# Fitting a helical minibinder to a Rhodocyclus PEP-CTERM protein

The site offered little for a side chain to hold. It consisted of short stretches of strand and loops rich in glycine, alanine and threonine, with scattered larger hydrophobic residues and aspartates. The chemical problem was to cover such a surface closely without burying polar groups that had no partner.

The target was a PEP-CTERM sorting domain-containing protein from Rhodocyclus: MKFAHSLIAVALSAAALSAHADSVTPLTTPDWNTFYFADAGSHWLDDFAANAPGNLSFSLSLSGPAWLKVTDLGTTGDVFEVFDNGRSLGLTSAPQLANTQDIGIDFDAAFASRDWSHGQWLLGAGTHVITGLVSRSPVGAGIGGLQVTAVPEPDAYALLLAGLGLLGWAARRRAVRGESVHA

The starting binder was a three-helix design of 71 residues: SEEEEILEELFEELEEALENRGSMDGEEFYKKLMKIVVKMILNTKNPEEKEKFEELYIEITKAYFEYFKSQ

Predicted starting complex, target first:
Amino acid sequence: MKFAHSLIAVALSAAALSAHADSVTPLTTPDWNTFYFADAGSHWLDDFAANAPGNLSFSLSLSGPAWLKVTDLGTTGDVFEVFDNGRSLGLTSAPQLANTQDIGIDFDAAFASRDWSHGQWLLGAGTHVITGLVSRSPVGAGIGGLQVTAVPEPDAYALLLAGLGLLGWAARRRAVRGESVHA
Amino acid sequence: SEEEEILEELFEELEEALENRGSMDGEEFYKKLMKIVVKMILNTKNPEEKEKFEELYIEITKAYFEYFKSQ
């Protein structure tokens, strides 16, 4: 019955067209956070959608500079354009299109490999909303990840301790060479 | 619930793809499986089920890799 199959296809299409509002998810640090995607030209997808997923945004507030890392996972060949507060940071790296041994769910290994597309950018202090646009998706579905880790900033005490260490090192070098500071 | 209905439809789609694998080439088959499973991941609220579907996605990518290597 072609009419019955057409009704089922329309019902699935209608369910797929049911709009889910875009979502904003707090990005947890320093862990990898997972995102999912479909075809090239779409954005990273939210993790709840009744058949028509909305766009996923990751939000965070930083007290200082941090590294943002993004990587493909699973099959190779996917590429993302990454945005910070709507401003493009650029594309993740050109992937190797050769299939390699699968590394499972290991974002660190994927990020370290030339086979999976990845990128790294410095974020400043403040509020950030991170999103992605799929530039390439040979399969038309996949999993990726992003991670934010703070860059340690010297604070006043760290700078003071470093300065005292240099002074101690210099004094020790003078004492080793037989130089005396005695009166 | 709506989510349960969608997951049931996706499971049926998955079963149909498995039954019809002989009518697809291998690349088309594995791509279809990956697309269905990513939809299953997106449509489950249960974190334990989501993790199991992610593991299933990874197992399919392993099979796809072995198929591609044999070309």
């Amino acid at each position: 019955m072609k009419f019955a199959h057409s009704l089922i296809a329309v019902a699935l299409s209608a369910a797929a067209l049911s709009a889910h509002a875009d979502s904003v998810t707090p990005l947890t640090t320093p862990d990898w956070n997972t995102f999912y995607f479909a075809d090239a030209g779409s954005h990273w997808l939210d993790d709840f959608a009744a058949n028509a997923p909305g766009n996923l945004s990751f939000s965070l507030s930083l007290s200082g500079p941090a590294w943002l890392k993004v990587t493909d996972l699973g099959t190779t060949g996917d590429v993302f354009e990454v945005f910070d507060n709507g401003r493009s940071l650029g594309l993740t790296s050109a992937p190797q299109l050769a299939n390699t041994q699968d590394i499972g769910i290991d974002f660190d290994a994927a990020f370290a490999s030339r086979d999976w597309s990845h990128g790294q950018w410095l974020l400043g202090a403040g509020t950030h909303v991170i999103t992605g646009l799929v530039s390439r998706s040979p399969v038309g579905a996949g999993i990726g990840g992003l991670q934010v880790t703070a860059v340690p900033e010297p604070d006043a005490y760290a700078l003071l301790l470093a300065g005292l260490g240099l002074l101690g090192w210099a004094a020790r070098r003078r004492a080793v060479r037989g130089e005396s500071v005695h009166a | 619930s709506e989510e349960e209905e969608i997951l049931e439809e996706l499971f049926e789609e998955l079963e149909e793809a498995l039954e019809n694998r002989g009518s697809m080439d291998g690349e088309e088959f594995y791509k279809k499986l990956m697309k269905i499973v990513v939809k299953m991941i997106l449509n489950t609220k249960n974190p334990e089920e989501k993790e199991k579907f992610e593991e299933l996605y990874i197992e399919i990518t392993k099979a796809y890799f072995e198929y591609f290597k044999s070309q």

All structures and binding effects here were computed, and only experiments could confirm them. Each step modified the best design so far, called the template, and was compared with it. Substituted residues always belong to the binder, and the residues they touched belong to the target.

## Helix 3 and the target's loops

Step 1 changed phenylalanine 68 to methionine. Near the end of helix 3, Phe68 only grazed the target's Asn99. For this variant, binding probably stayed about the same. Met68 made no lasting contact, suggesting that the ring had contributed little, and the template was kept.

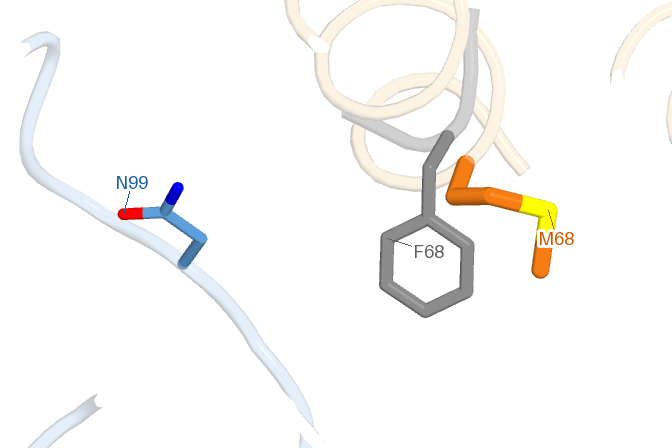
Phenylalanine 68 to methionine near Asn99, with the old side chain in gray, the new one in orange and target residues in blue. Here and below, any dashes link polar atoms that lie close in one sampled model; the description keeps to bonds found in a majority of the models.

Step 2 changed threonine 61 to valine, midway along helix 3, where Thr61 rested on Gly74 and Thr75. In a word, the prediction was "better". Val61 touched the same pair. Elsewhere, binder Leu42 reached Asp47 and binder Phe65 reached Asp102, while binder Glu54 left Ile143. Valine has threonine's branched shape with a methyl in place of the hydroxyl, so it probably filled the same space without the cost of burying a polar group. This became the template.

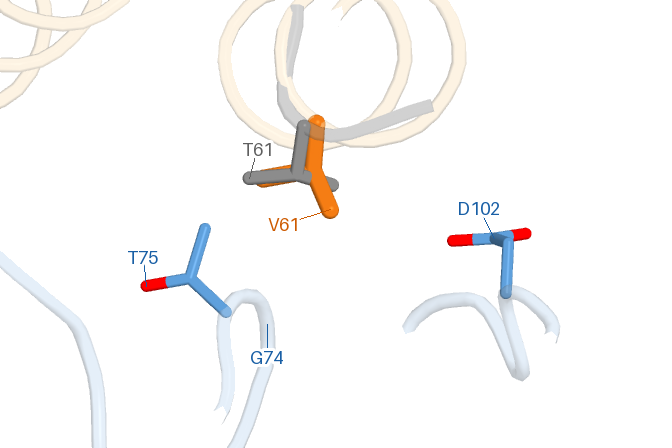
Threonine 61 to valine, with the target's Gly74, Thr75 and Asp102.

## Helix 2 and the neighbouring helix 3

Step 3 changed lysine 35 to leucine. Lys35, on helix 2, lay against Gly140 and Ala141. The binder with this substitution was predicted to underperform the template by a wide margin. It could not be placed reliably on the target, so its contacts were unknown and it was dropped. Lysine's slender chain may have suited this loop by lying along it with the charge in water, which a shorter, branched leucine could not imitate.

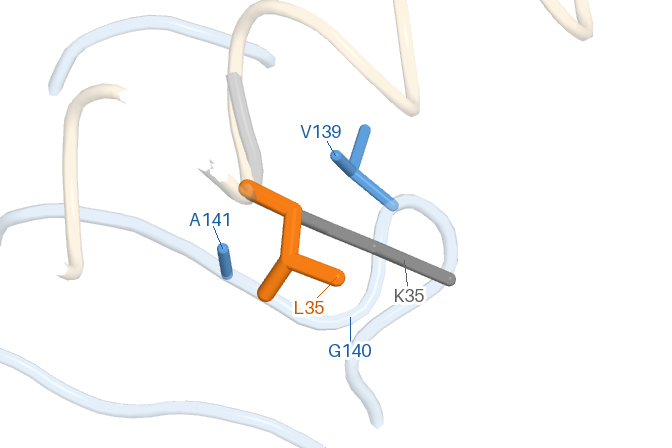
Lysine 35 to leucine, laid onto the earlier design's pose beside the target's Val139, Gly140 and Ala141.

Step 4 combined asparagine 43 to leucine, tyrosine 57 to arginine and phenylalanine 68 to glycine. Asn43 on helix 2 touched Ala50, Tyr57 on helix 3 covered Gly142 and Ile143, and Phe68 brushed Asn99. With these applied, binding was presumably much reduced. No trustworthy pose emerged, and the template stood. Arginine would have put a charge against a nonpolar strand, and glycine tends to loosen helices, but the effects could not be separated.

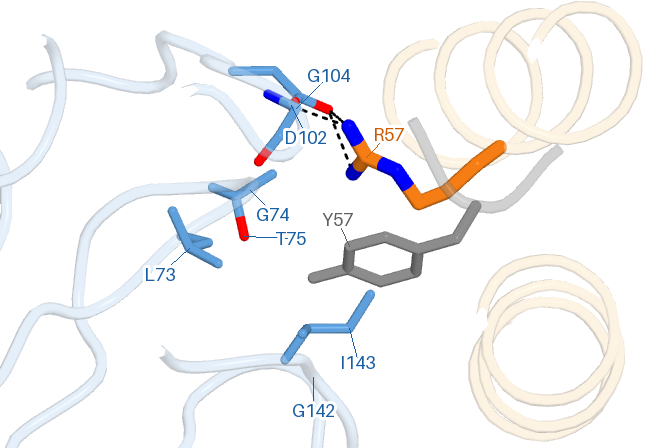
Tyrosine 57 to arginine, with target residues including Gly74, Thr75, Gly142 and Ile143.

Step 5 changed isoleucine 41 to phenylalanine, leucine 42 to alanine and phenylalanine 65 to histidine. On helix 2, Ile41 and Leu42 both met Tyr36, and Leu42 also reached Leu45 and Asp47. Phe65 spanned Thr75 and the loop from Asn99 to Asp102. In terms of binding, the trio presumably made the binder far inferior to the template, and it was discarded. Its position on the target was uncertain. Enlarging one side chain and shortening its neighbour may have spoiled the fit around Tyr36, though the histidine could also have contributed.

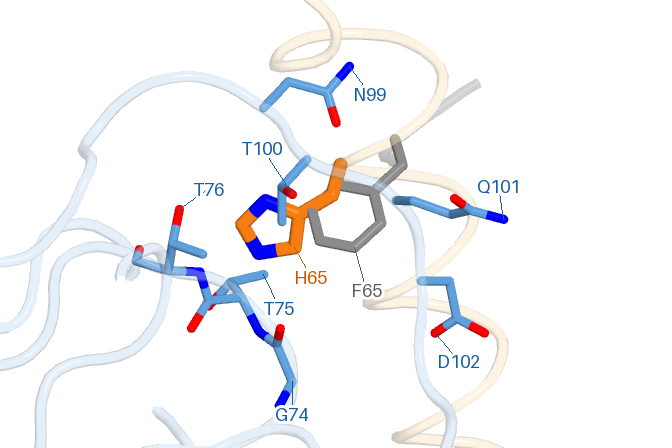
Phenylalanine 65 to histidine, laid onto the earlier pose near the target's Thr75 and Asn99 to Asp102.

## Around the middle of helix 3

Step 6 paired glutamate 49 to lysine with isoleucine 58 to phenylalanine. Glu49, early in helix 3, had no regular partner, while Ile58 sat on Gly104 and Ile105. When both were introduced, the computed verdict for binding was a large improvement. Lys49 also stayed clear of the target, but Phe58 added Leu73, Gly74 and Ile143 to the earlier contacts. Binder Phe65 lost Thr75. Glycines leave room for a flat ring to approach the backbone, and the surrounding aliphatic residues could enclose it. That was a plausible explanation, although the lysine's share was never isolated. Both substitutions entered the template.

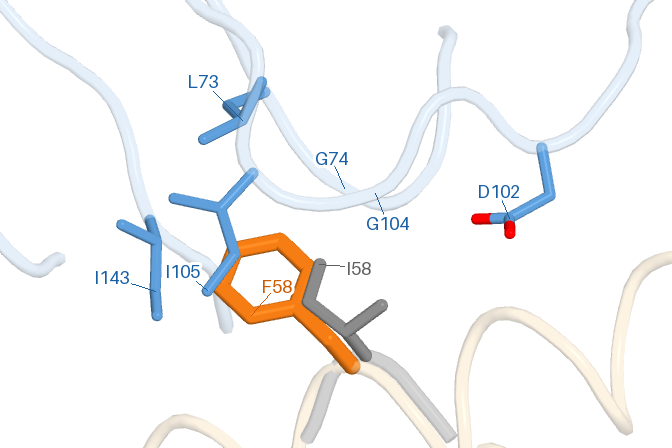
Isoleucine 58 to phenylalanine among the target's Leu73, Gly74, Gly104, Ile105 and Ile143.

Step 7 changed valine 61 to alanine, at the position resting on Gly74 and Thr75. For this variant, binding probably deteriorated. Ala61 barely reached Thr75, and new contacts from binder Tyr57 to Gly74 and binder Phe65 to Thr75 apparently did not compensate. Alongside step 2, this suggested that the position needed both nonpolar character and enough bulk to meet the loop. Valine stayed.

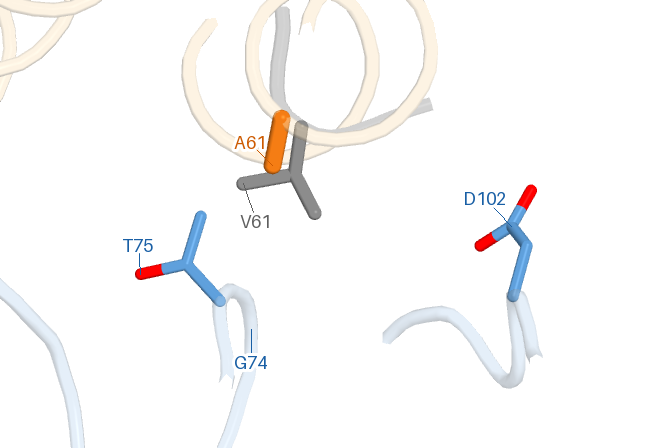
Valine 61 to alanine, with the target's Gly74, Thr75 and Asp102.

Step 8 combined glutamate 2 to lysine, isoleucine 6 to serine and tyrosine 57 to arginine. On helix 1, Glu2 touched Ala50, and Ile6 touched Ala50 and Asn51. Tyr57 lay on Ile143. Summed up briefly, the prediction was "much worse". The model found no dependable arrangement, and the variant was set aside. Arg57 had now appeared in two large predicted losses, making it a suspect, but serine also removed a hydrophobic side chain from helix 1.

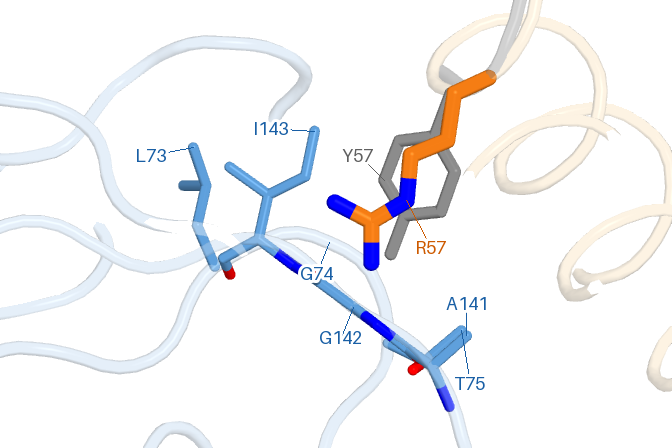
Tyrosine 57 to arginine, laid onto the earlier pose near the target's Gly74, Thr75, Gly142 and Ile143.

Step 9 changed phenylalanine 58 to leucine and tyrosine 64 to threonine. Phe58 covered Leu73, Gly74, Gly104, Ile105 and Ile143, while Tyr64, further along the helix, leaned on Thr75. This binder was predicted to fall far short of the template and was not retained. Its pose was too uncertain to give contacts. Both substitutions replaced rings with smaller side chains, so either or both may have left the target poorly covered.

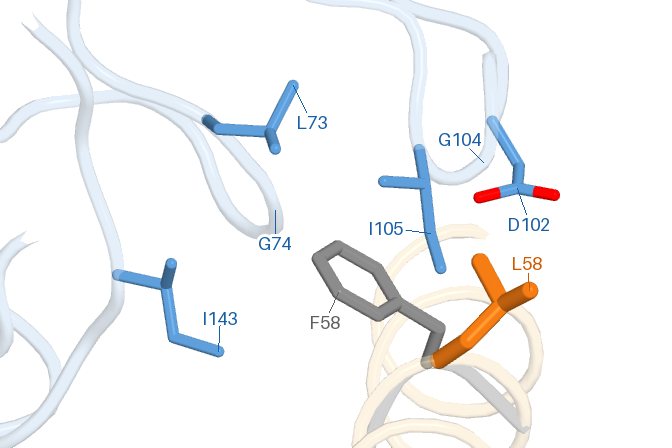
Phenylalanine 58 to leucine, laid onto the earlier pose beside the target's Leu73, Gly74, Gly104, Ile105 and Ile143.

Step 10 paired lysine 31 to isoleucine with phenylalanine 58 to valine. Lys31, on helix 2, hydrogen-bonded to the backbone of Pro138 and touched Val139, and Phe58 occupied the patch just described. With these applied, binding was presumably sharply reduced. Ile31 kept Val139 but could not form the hydrogen bond, and Val58 reached only Gly104 and Ile105.

Elsewhere on the binder, Lys62 gained a salt bridge to Asp102, Leu42 traded Leu45 for Phe48, Glu54 stopped packing against Tyr36, and Phe65 left Thr100. The lost hydrogen bond and the underfilled patch could each have mattered. The template was unchanged.

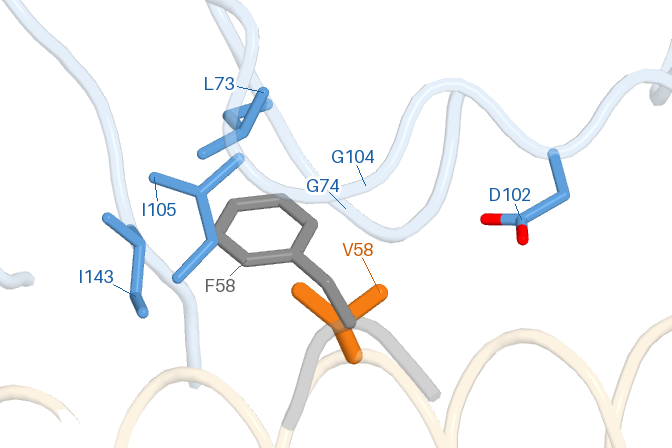
Phenylalanine 58 to valine, with the target's Leu73, Gly74, Gly104, Ile105 and Ile143.

## The interface rim and the binder's outer surface

Step 11 changed methionine 34 to leucine, asparagine 43 to serine and phenylalanine 68 to leucine. Met34, on helix 2, touched Thr75 and Val139. Asn43 lay against Ala50 and hydrogen-bonded to its backbone, while Phe68 had no stable partner. In terms of binding, the set presumably made the binder superior to the template, and all three were carried forward.

Leu34 kept only Val139, and neither Ser43 nor Leu68 held a contact. However, binder Tyr57 gained Gly74 and a hydrogen bond to the backbone of Thr75, and binder Phe65 regained Thr75. Binder Glu54 lost its packing on Tyr36. The shorter leucine may have let helix 3 settle against the Thr75 loop, but no single substitution could be credited.

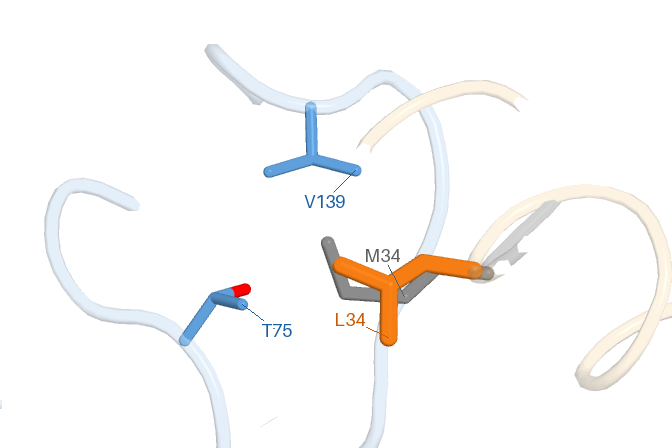
Methionine 34 to leucine, with the target's Thr75 and Val139.

Step 12 changed phenylalanine 65 to asparagine. The ring touched Thr75, Thr100, Gln101, Asp102 and Trp116. The computed verdict for binding was no appreciable change. Asn65 gave up that packing and hydrogen-bonded to Asp102. This largely polar rim seemed to accept a small amide about as readily as a ring. The template kept phenylalanine.

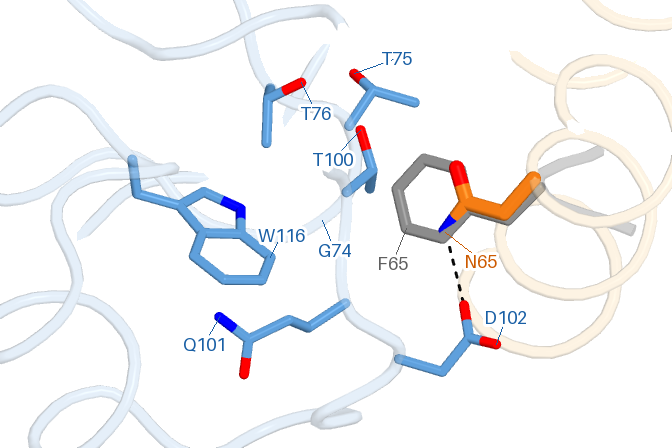
Phenylalanine 65 to asparagine near the target's Thr75, Thr100, Gln101, Asp102 and Trp116.

Step 13 combined glutamate 48 to lysine with phenylalanine 65 to asparagine. Glu48, early in helix 3, made no steady contact, and Phe65 lay on the same rim. For this pair, binding probably persisted much as before. Lys48 found no partner, Asn65 merely skimmed Asn99 and Thr100, and binder Tyr57 lost its hydrogen bond to Thr75. The bond to Asp102 was therefore probably not what made asparagine tolerable. Neither substitution was adopted.

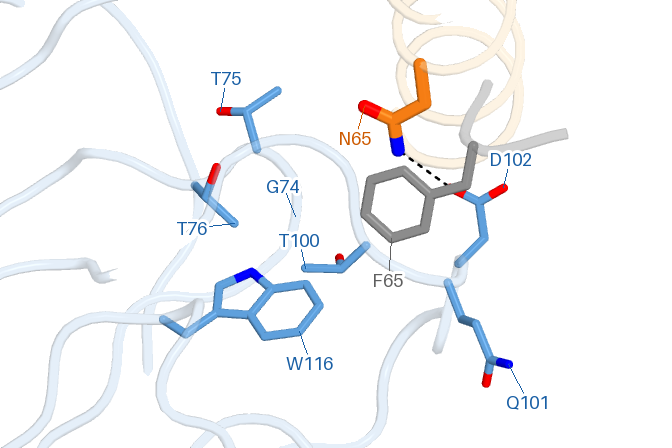
Phenylalanine 65 to asparagine, with the target's Thr75, Thr100, Asp102 and Trp116.

Step 14 changed glutamate 27 to aspartate on helix 2 and proline 47 to lysine on helix 3. Neither original residue engaged the target. In a word, the prediction was "neutral". The replacements also stayed out of contact, which probably explained the result, and the template remained.

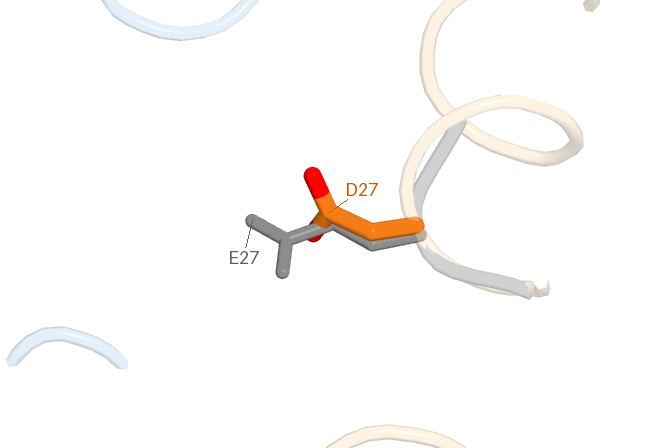
Glutamate 27 to aspartate, with the old binder laid onto the new pose and no target residue close enough to draw.

Step 15 changed lysine 52 to glutamate, at a helix 3 position without a target partner. This binder was predicted to match the template roughly and did not replace it. Glu52 made no contact either, although binder Glu54 packed against Tyr36 again. The reversed charge was probably too far from the target to matter.

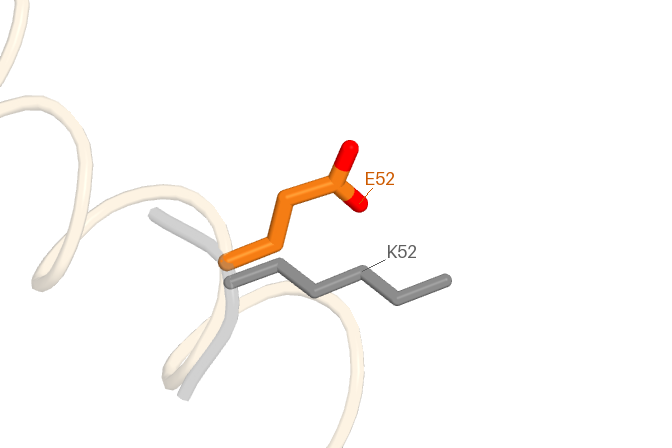
Lysine 52 to glutamate, with no target residue near enough to show.

Step 16 changed serine 23 to asparagine on helix 1, where the serine had no lasting target contact. With this applied, binding was presumably maintained. Asn23 likewise lay outside the interface, where exchanging small polar residues would be expected to do little. Serine was kept.

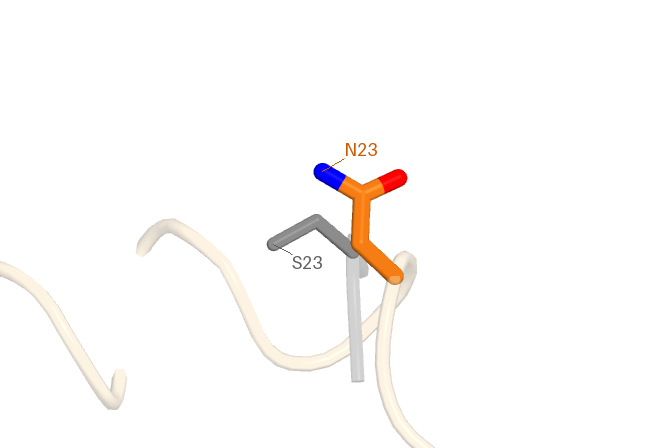
Serine 23 to asparagine, with no target residue within drawing range.

Step 17 combined lysine 52 to glutamate with phenylalanine 65 to asparagine. Lys52 had no partner, while Phe65 touched Thr75, Trp116 and the Thr100 to Asp102 loop. In terms of binding, the pair presumably left the binder on par with the template, which was retained. Glu52 remained free, and Asn65 only brushed that loop. Two substitutions that had been neutral separately appeared neutral together.

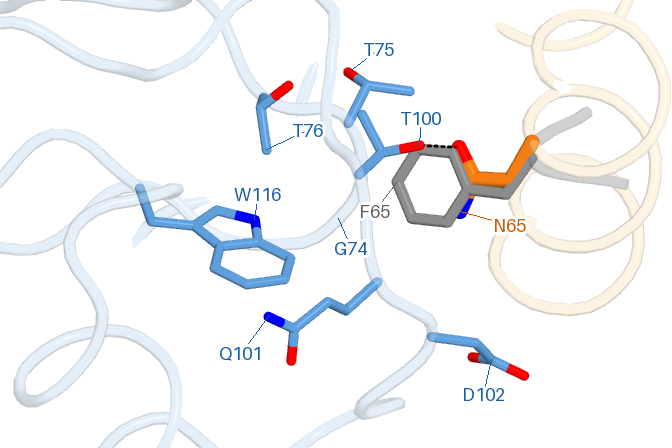
Phenylalanine 65 to asparagine beside the target's Thr100, Gln101, Asp102 and Trp116.

## What this target wants from a binder

The best design was the template from step 11, which carried Leu34, Ser43, Lys49, Phe58, Val61 and Leu68. It had a confidently modelled interface and was predicted to bind far better than the starting design.

Its sequence was: SEEEEILEELFEELEEALENRGSMDGEEFYKKLLKIVVKMILSTKNPEKKEKFEELYFEIVKAYFEYLKSQ

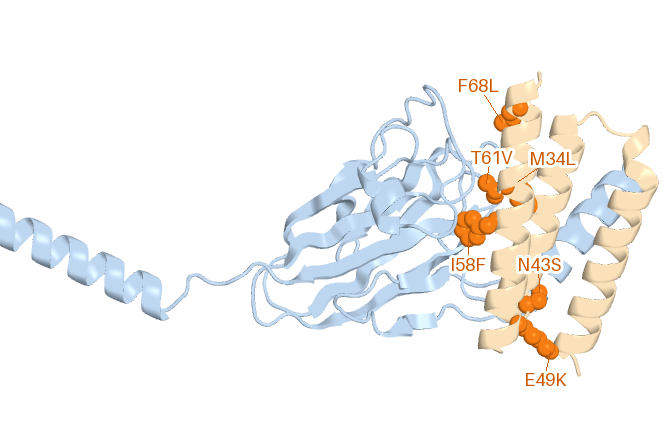
The final complex, with the target in pale blue, the binder in pale orange and the side chains that differ from the start as orange spheres.

The predictions favored close nonpolar coverage by helix 3. Binder position 61 called for a compact, branched hydrophobe against the target's Gly74 and Thr75, with valine ahead of both threonine and alanine. Position 58 appeared to suit an aromatic ring spanning Leu73, Gly74, Gly104, Ile105 and Ile143, and position 57 a tyrosine that could cover Ile143 and reach the Thr75 backbone. The evidence for these two rings came from combined substitutions.

On helix 2, the predictions favored lysine over leucine at position 35, beside the target's Gly140 and Ala141. In the final model, binder Lys31 hydrogen-bonded to the Pro138 backbone, while Leu34 and Val38 covered Val139 and Ala141. Binder Ile41 and Leu42 packed against the target's Tyr36, and Glu54 hydrogen-bonded to it.

The predictions argued most directly against leucine at 35 and alanine at 61. Less certainly, they argued against arginine at 57, smaller aliphatic residues at 58, loss of the Lys31 hydrogen bond and reshaping of positions 41 and 42. They left latitude at the rim, where position 65 accepted asparagine despite the ring's many contacts and position 68 accepted methionine, and at the noncontacting positions 23, 27, 47, 48 and 52.